Interviewer: A tyrosine stands on a helix of our target, UPF0102 protein CEN91_290 from Candidatus Berkelbacteria, between a lysine-rich stretch and an acidic loop.

The target sequence, possibly a single domain: MTFFRKRLGRIGEDLACQHLQNNGYQILQRNYSNKIGEIDIISKKGDCLVFVEVKTKTQDEFGSPLEMIDLKKQRKLIKCIQYYFVENELNEDNVDCRIDAISVEVDYNGKLIHLEHIENAVER

The starting 67-residue minibinder: SRESLFVRIIKLLMDIIIDIANYIKHHHHHHHHHHHHDHDDDIIDDIVDSLIDLLIRLYRRYLRANQ

The two are predicted to dock like this:
Amino acid sequence: MTFFRKRLGRIGEDLACQHLQNNGYQILQRNYSNKIGEIDIISKKGDCLVFVEVKTKTQDEFGSPLEMIDLKKQRKLIKCIQYYFVENELNEDNVDCRIDAISVEVDYNGKLIHLEHIENAVER
Amino acid sequence: SRESLFVRIIKLLMDIIIDIANYIKHHHHHHHHHHHHDHDDDIIDDIVDSLIDLLIRLYRRYLRANQ
Repeated sequence: MTFFRKRLGRIGEDLACQHLQNNGYQILQRNYSNKIGEIDIISKKGDCLVFVEVKTKTQDEFGSPLEMIDLKKQRKLIKCIQYYFVENELNEDNVDCRIDAISVEVDYNGKLIHLEHIENAVER
Repeated sequence: SRESLFVRIIKLLMDIIIDIANYIKHHHHHHHHHHHHDHDDDIIDDIVDSLIDLLIRLYRRYLRANQ
């Protein structure tokens, strides 16, 4: 992965966080990881925990590629969140939560072109 | 405050299961002449997933019994 792609990924995550904050979300944690996997953003809106996966793409990617949701990645993410619940002694039955996806498209200089926020992108 | 001993045990078991699985997959890649072992990794992943699901069910039972 090139230095510019790492930097664009960080820019995309920052833009996603700003979007969430501007829309009434509280950012609880970024770049959470455990033995199972990683979660880009853990947030809260009202009493709902909102786990967010961020995808950043550039204008150098021709067309408008809609990234398909990989079922293996979805299952891994769900288990990663379950580990988070055990780690924090949370009960899934008593805590409202959901998994969202944010797609961030940036130009060659890292400026925002388009942001799409899909609520409940992964069904539990 | 104090974390329940049961929760610490559940977390430890999940960590051990994952560590053992990763160790097995790593040793298979290191010690084998070119074999197609991607199928074996999928089987290990399925076993790990089943064991984690069991531990999560026990955790949920514990929570219901204590709340």

How do they meet?

Designer: The binder's first helix covers that target residue, Tyr83, while its second runs from target Lys72 to Asp93. Every structure and outcome here is computed, not measured.

Interviewer: Does the binder with isoleucine 10 to valine and leucine 63 to tyrosine show enhanced affinity?

Designer: No, predicted affinity is comparable. Either residue at 10 only grazes target Val86. Tyr63 keeps leucine's contact with target Asn91 and adds a hydrogen bond to the Glu89 backbone, without evident benefit. The starting design remains the current lead.

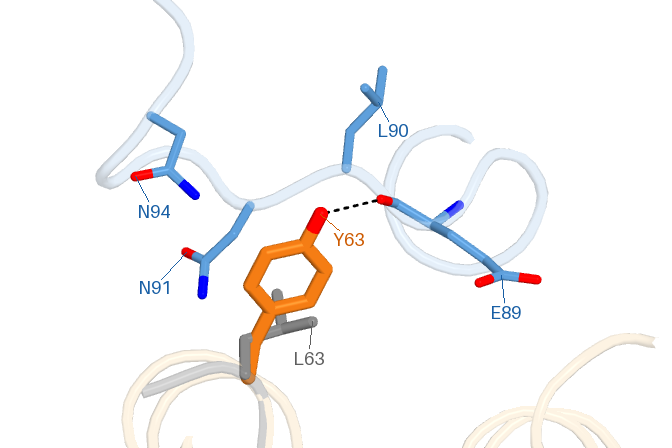
Leucine 63 to tyrosine near target Glu89 and Asn91, with the old side chain gray, the new orange and target residues blue. In every panel, a dashed line is a polar contact in that particular model; the discussion ignores those that don't recur across predictions.

Interviewer: Does aspartate 42 to asparagine do anything to binding?

Designer: Not really, it's predicted to be neutral. A salt bridge to target Lys72 becomes a hydrogen bond, so the charge seems dispensable.

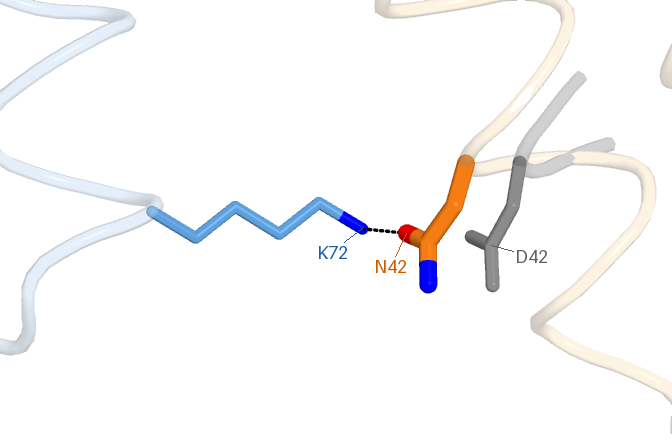
Aspartate 42 to asparagine beside target Lys72.

Interviewer: Do glutamate 3 to alanine and tyrosine 59 to tryptophan damage the interface?

Designer: Yes, predicted binding suffers. Ala3, in a binder loop, loses contact with target Glu89. Trp59 still touches target Val86 and hydrogen-bonds to the Leu90 backbone, but lacks tyrosine's bond to the Phe85 backbone. Either substitution could be responsible.

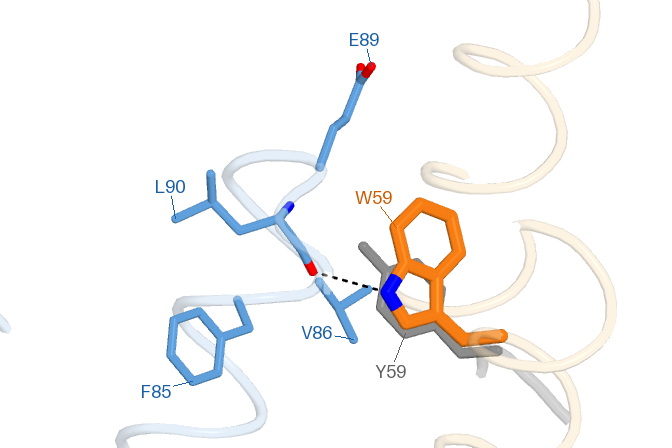
Tyrosine 59 to tryptophan among target Phe85, Val86, Glu89 and Leu90.

Interviewer: Is the histidine 27 to glutamate mutant going to bind worse?

Designer: No, about equally, the prediction says. Neither side chain on this part of the first helix keeps contact with the target.

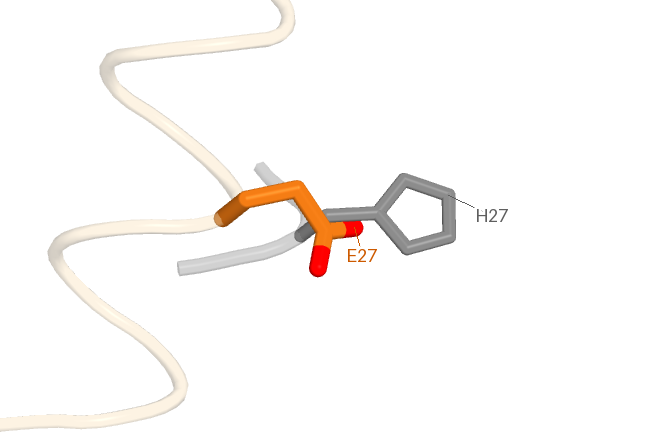
Histidine 27 to glutamate, with no target residue close enough to draw.

Interviewer: Would isoleucine 52 to aspartate with leucine 63 to histidine strengthen the grip?

Designer: No, the predicted grip is far weaker, and no reliable complex emerges. Ile52 had rested against target Lys79, and Leu63 against Asn91. Lysine's long carbon stem suits a nonpolar neighbor, so burying a charge there may be costly, though His63 could contribute.

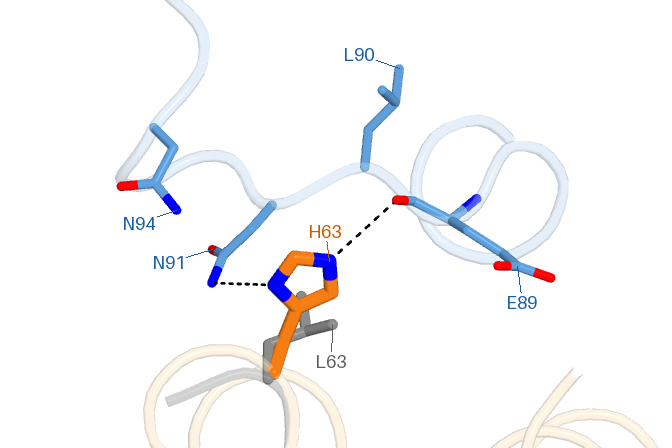
Leucine 63 to histidine near target Glu89, Leu90 and Asn91.

Interviewer: Verdict on glutamate 3 to glutamine?

Designer: Beneficial, by prediction. Glu3 sat against target Glu89, negative beside negative. Gln3 keeps the contact without the charge and hydrogen-bonds to the target's Glu87 backbone. Alanine removed the charge too, so glutamine's contacts may also matter. This mutant becomes the current lead.

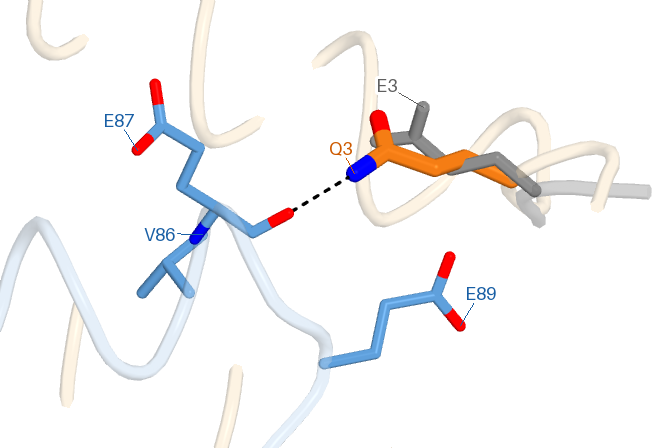
Glutamate 3 to glutamine beside target Glu87 and Glu89.

Interviewer: Do isoleucine 56 to glutamine and arginine 64 to lysine enhance affinity over the current lead?

Designer: No, computed affinity is diminished. Gln56 still lies against target Gln82 but is more polar, and Lys64 drops arginine's salt bridge to target Asp93. Arginine's longer reach may matter, but the two effects can't be separated.

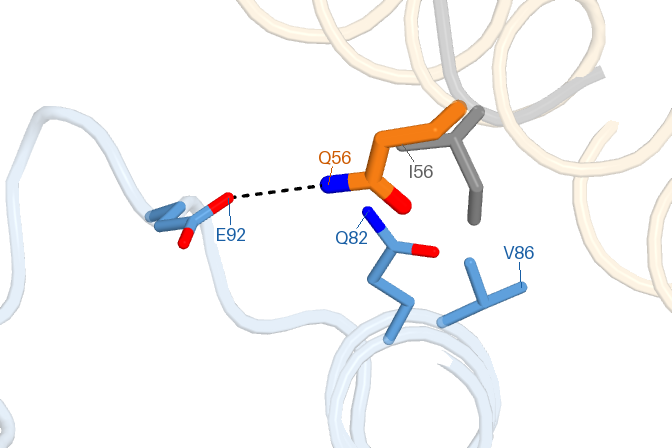
Isoleucine 56 to glutamine near target Gln82, Val86 and Glu92.

Interviewer: Do lysine 11 to serine and aspartate 46 to asparagine affect binding at all?

Designer: Yes, they're predicted to weaken it. Lys11 lay along target Tyr83 and Glu87, forming a salt bridge with the latter, whereas little Ser11 only brushes Tyr83 and Val86. Binder Arg64 also loses its bridge. Neither residue at 46 holds a contact, so I suspect the shortened side chain at 11.

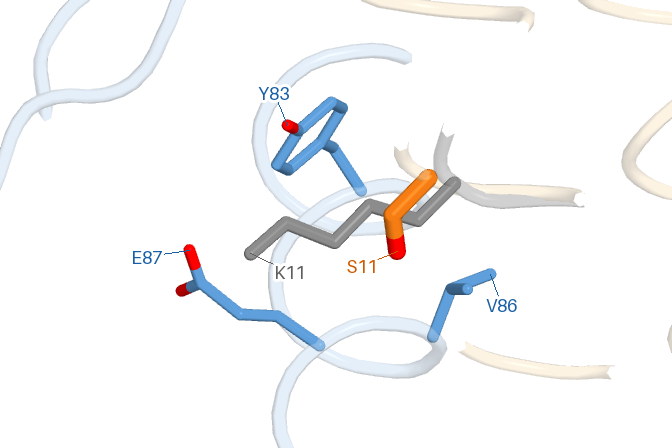
Lysine 11 to serine facing target Tyr83, Val86 and Glu87.

Interviewer: Can you tell me whether aspartate 42 to alanine with aspartate 46 to threonine harms the interface?

Designer: Predicted binding holds. Ala42 gives up the bridge to target Lys72, and position 46 stays out of contact. That bridge again looks optional.

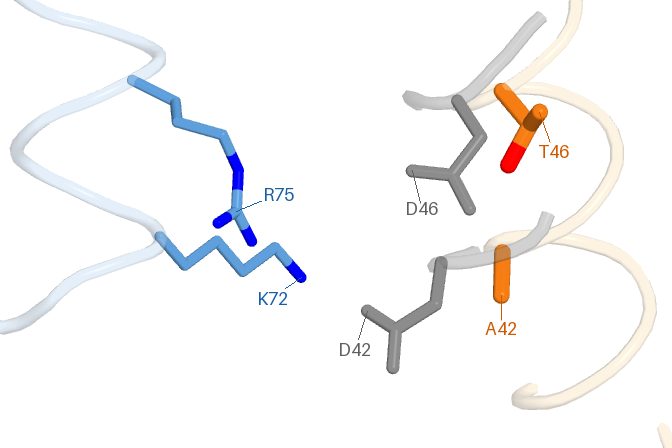
Aspartate 42 to alanine and aspartate 46 to threonine near target Lys72 and Arg75.

Interviewer: Will the mutant with aspartate 49 to tyrosine and leucine 63 to lysine bind worse?

Designer: No, it's predicted to bind better. Asp49 touched only target Lys79, while Tyr49 also reaches Arg75, and aromatic rings suit such long, positive side chains. Lys63 keeps target Asn91 and hydrogen-bonds to the Glu89 backbone. Tyr63 made that bond without a gain, so it may not be the explanation. Both substitutions join the current lead.

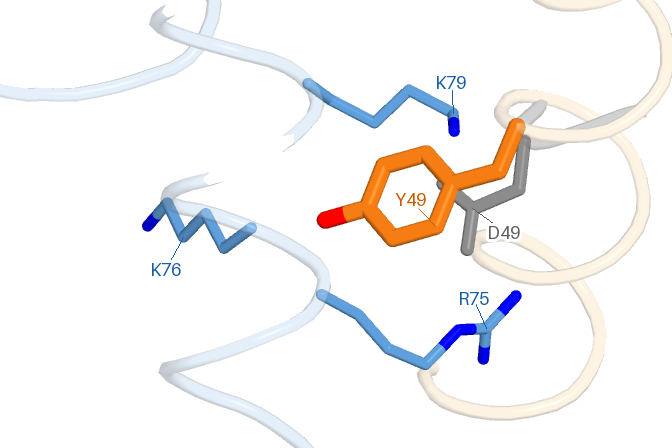
Aspartate 49 to tyrosine beside target Arg75, Lys76 and Lys79.

Interviewer: Would aspartate 15 to glutamate and aspartate 53 to asparagine tighten the grip?

Designer: No, modelled binding stays roughly where it was. Glu15 preserves the contact with target Lys35 and the hydrogen bond to Tyr83. Position 53 trades its salt bridge with target Lys79 for a hydrogen bond. Some nearby packing disappears, at no clear cost.

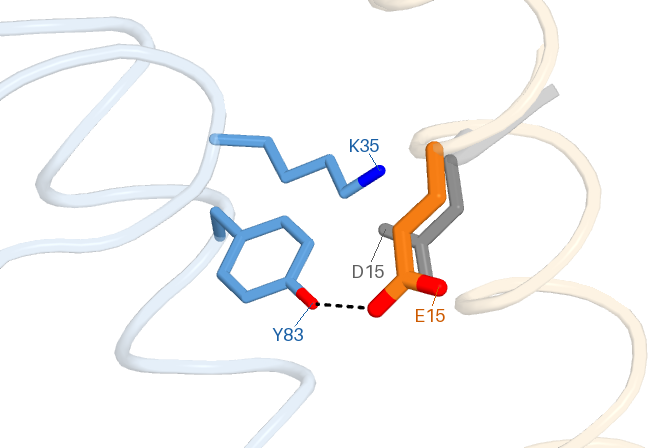
Aspartate 15 to glutamate beside target Lys35 and Tyr83.

Interviewer: Verdict on isoleucine 18 to valine with lysine 63 to glutamine?

Designer: Neutral, as predicted binding goes. The smaller Val18 keeps target Lys35 but leaves Ile36 and Tyr83, while binder Ile52 picks up Ile36, perhaps compensating. Gln63 retains target Asn91 without the backbone bond. The current lead stands.

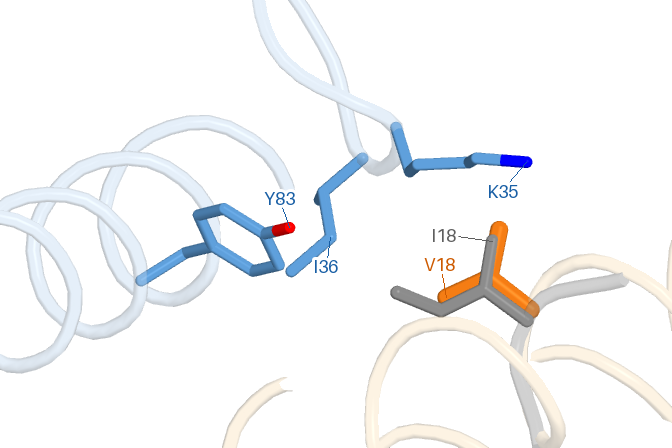
Isoleucine 18 to valine near target Lys35, Ile36 and Tyr83.

Interviewer: Do lysine 11 to aspartate and arginine 64 to alanine enhance affinity?

Designer: No, predicted affinity is greatly diminished, with no trustworthy binding arrangement. Lys11 had covered target Tyr83 and Glu87, and a short acid there could repel Glu87. Alanine also cannot replace Arg64's bridge to target Asp93, so both are suspects.

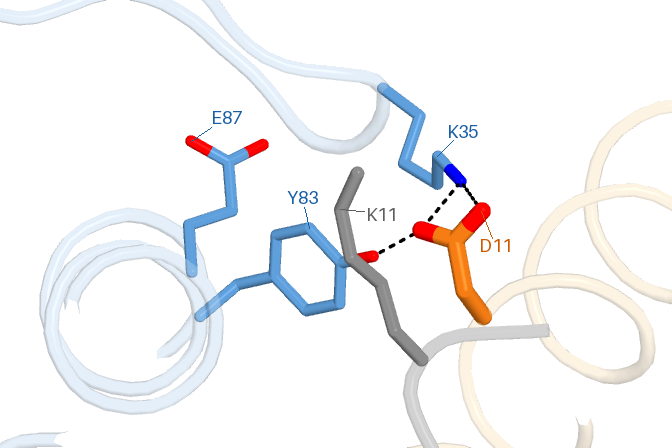
Lysine 11 to aspartate near target Lys35, Tyr83 and Glu87.

Interviewer: Does histidine 31 to arginine do anything?

Designer: Not really, it's computed as neutral. This first-helix position has no lasting target contact before or after.

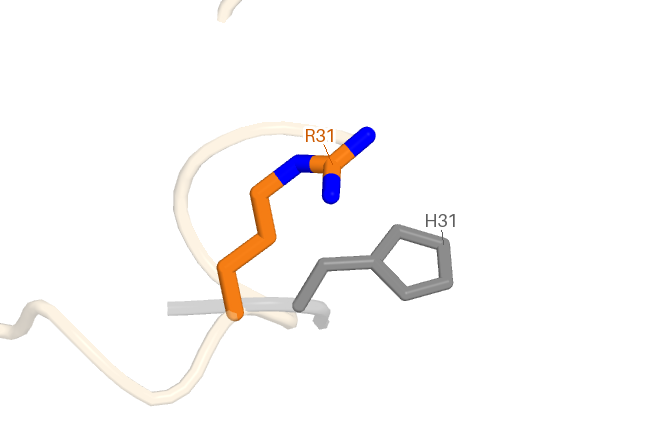
Histidine 31 to arginine, with no target residue close enough to draw.

Interviewer: Does leucine 12 to arginine damage the interface?

Designer: No, binding is expected to hold. Although next to position 11, neither residue engages the target. Consecutive side chains on a helix point in different directions.

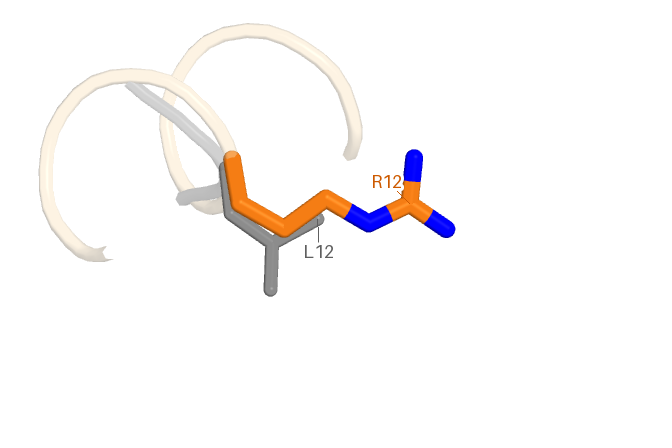
Leucine 12 to arginine, with no target residue near enough to show.

Interviewer: Will aspartate 46 to proline with tyrosine 49 to arginine make binding worse?

Designer: Yes, worse in the prediction. In the current lead, Asp46 forms a salt bridge with target Arg75, and Tyr49 lies on Arg75 and Lys79. Both positions lose those contacts. Proline may distort the second helix, and arginine may be repelled by this positive patch.

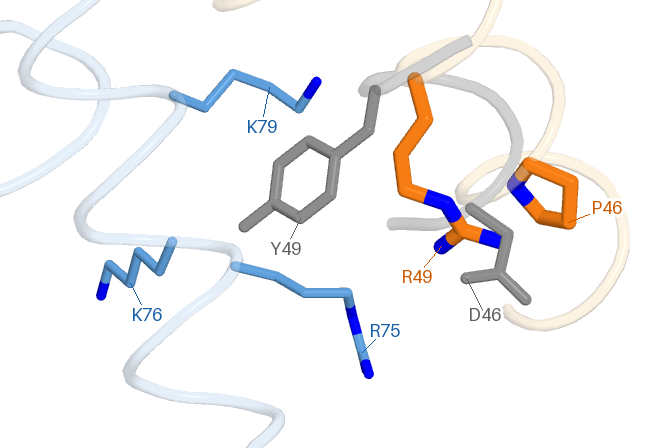
Tyrosine 49 to arginine and aspartate 46 to proline near target Arg75, Lys76 and Lys79.

Interviewer: Would aspartate 42 to glutamate with isoleucine 52 to lysine strengthen the grip?

Designer: No, the modelled grip weakens drastically, leaving no dependable complex. Asp42's bridge to target Lys72 has proved expendable, so I suspect losing Ile52 against target Lys79. Either charge at 52 accompanies a collapse, suggesting it needs to be nonpolar, though neither substitution appears alone.

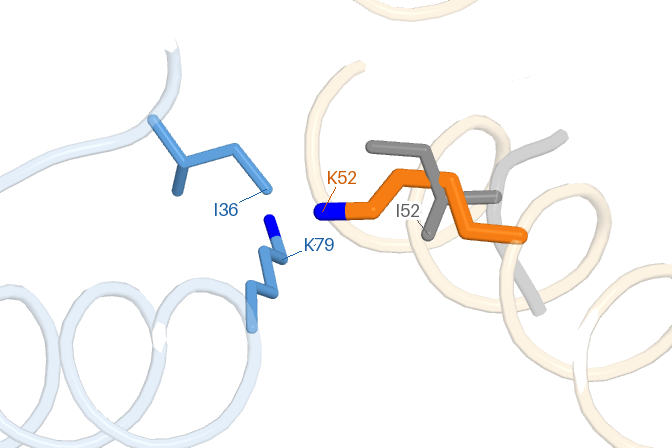
Isoleucine 52 to lysine beside target Ile36 and Lys79.

Interviewer: Verdict on lysine 11 to leucine with isoleucine 18 to valine?

Designer: Predicted to be beneficial, and both carry forward. Leu11 keeps target Tyr83 and Glu87 and adds Val86, which binder Ile10 now contacts too. Val18 again retains only target Lys35, with binder Ile52 reaching Ile36. Since Val18 appeared in a neutral mutant, leucine's nonpolar packing is the likelier cause, though it isn't isolated.

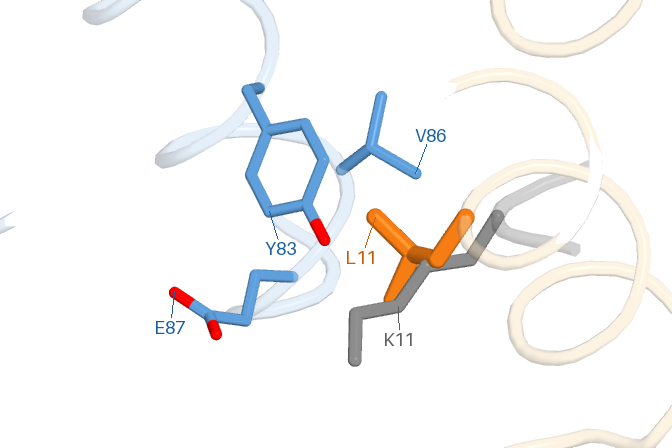
Lysine 11 to leucine facing target Tyr83, Val86 and Glu87.

Interviewer: Which design is best overall?

Designer: That one, with far better predicted binding than the start and a confidently modelled interface. It carries Gln3, Leu11, Val18, Tyr49 and Lys63.

Its sequence: SRQSLFVRIILLLMDIIVDIANYIKHHHHHHHHHHHHDHDDDIIDDIVYSLIDLLIRLYRRYKRANQ

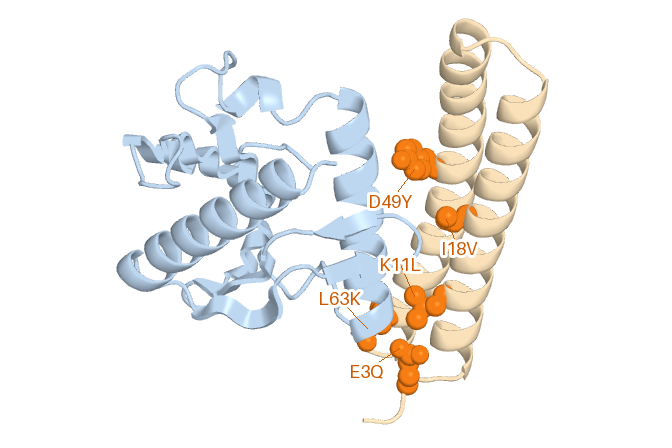
The final complex, with the target pale blue, the binder pale orange and side chains that differ from the start as orange spheres.

Interviewer: What does this target want from a binder?

Designer: The predictions favor nonpolar packing with well-placed polar groups around it. On the binder, that means leucine at 11 against target Tyr83 and Val86, isoleucine at 52 against Ile36 and Lys79, and tyrosine at 49 over the positive patch. Position 3 prefers neutral glutamine beside target Glu89. Binder Ile56, Tyr59 and Arg64 look worth keeping, though that evidence comes from paired substitutions.

Binder positions 42, 53 and 63 allow some variety, and 12, 27 and 31 seem to matter little. The predictions argue against a charge at 52, a short polar or acidic residue at 11, glutamate at 3, and proline at 46 together with arginine at 49.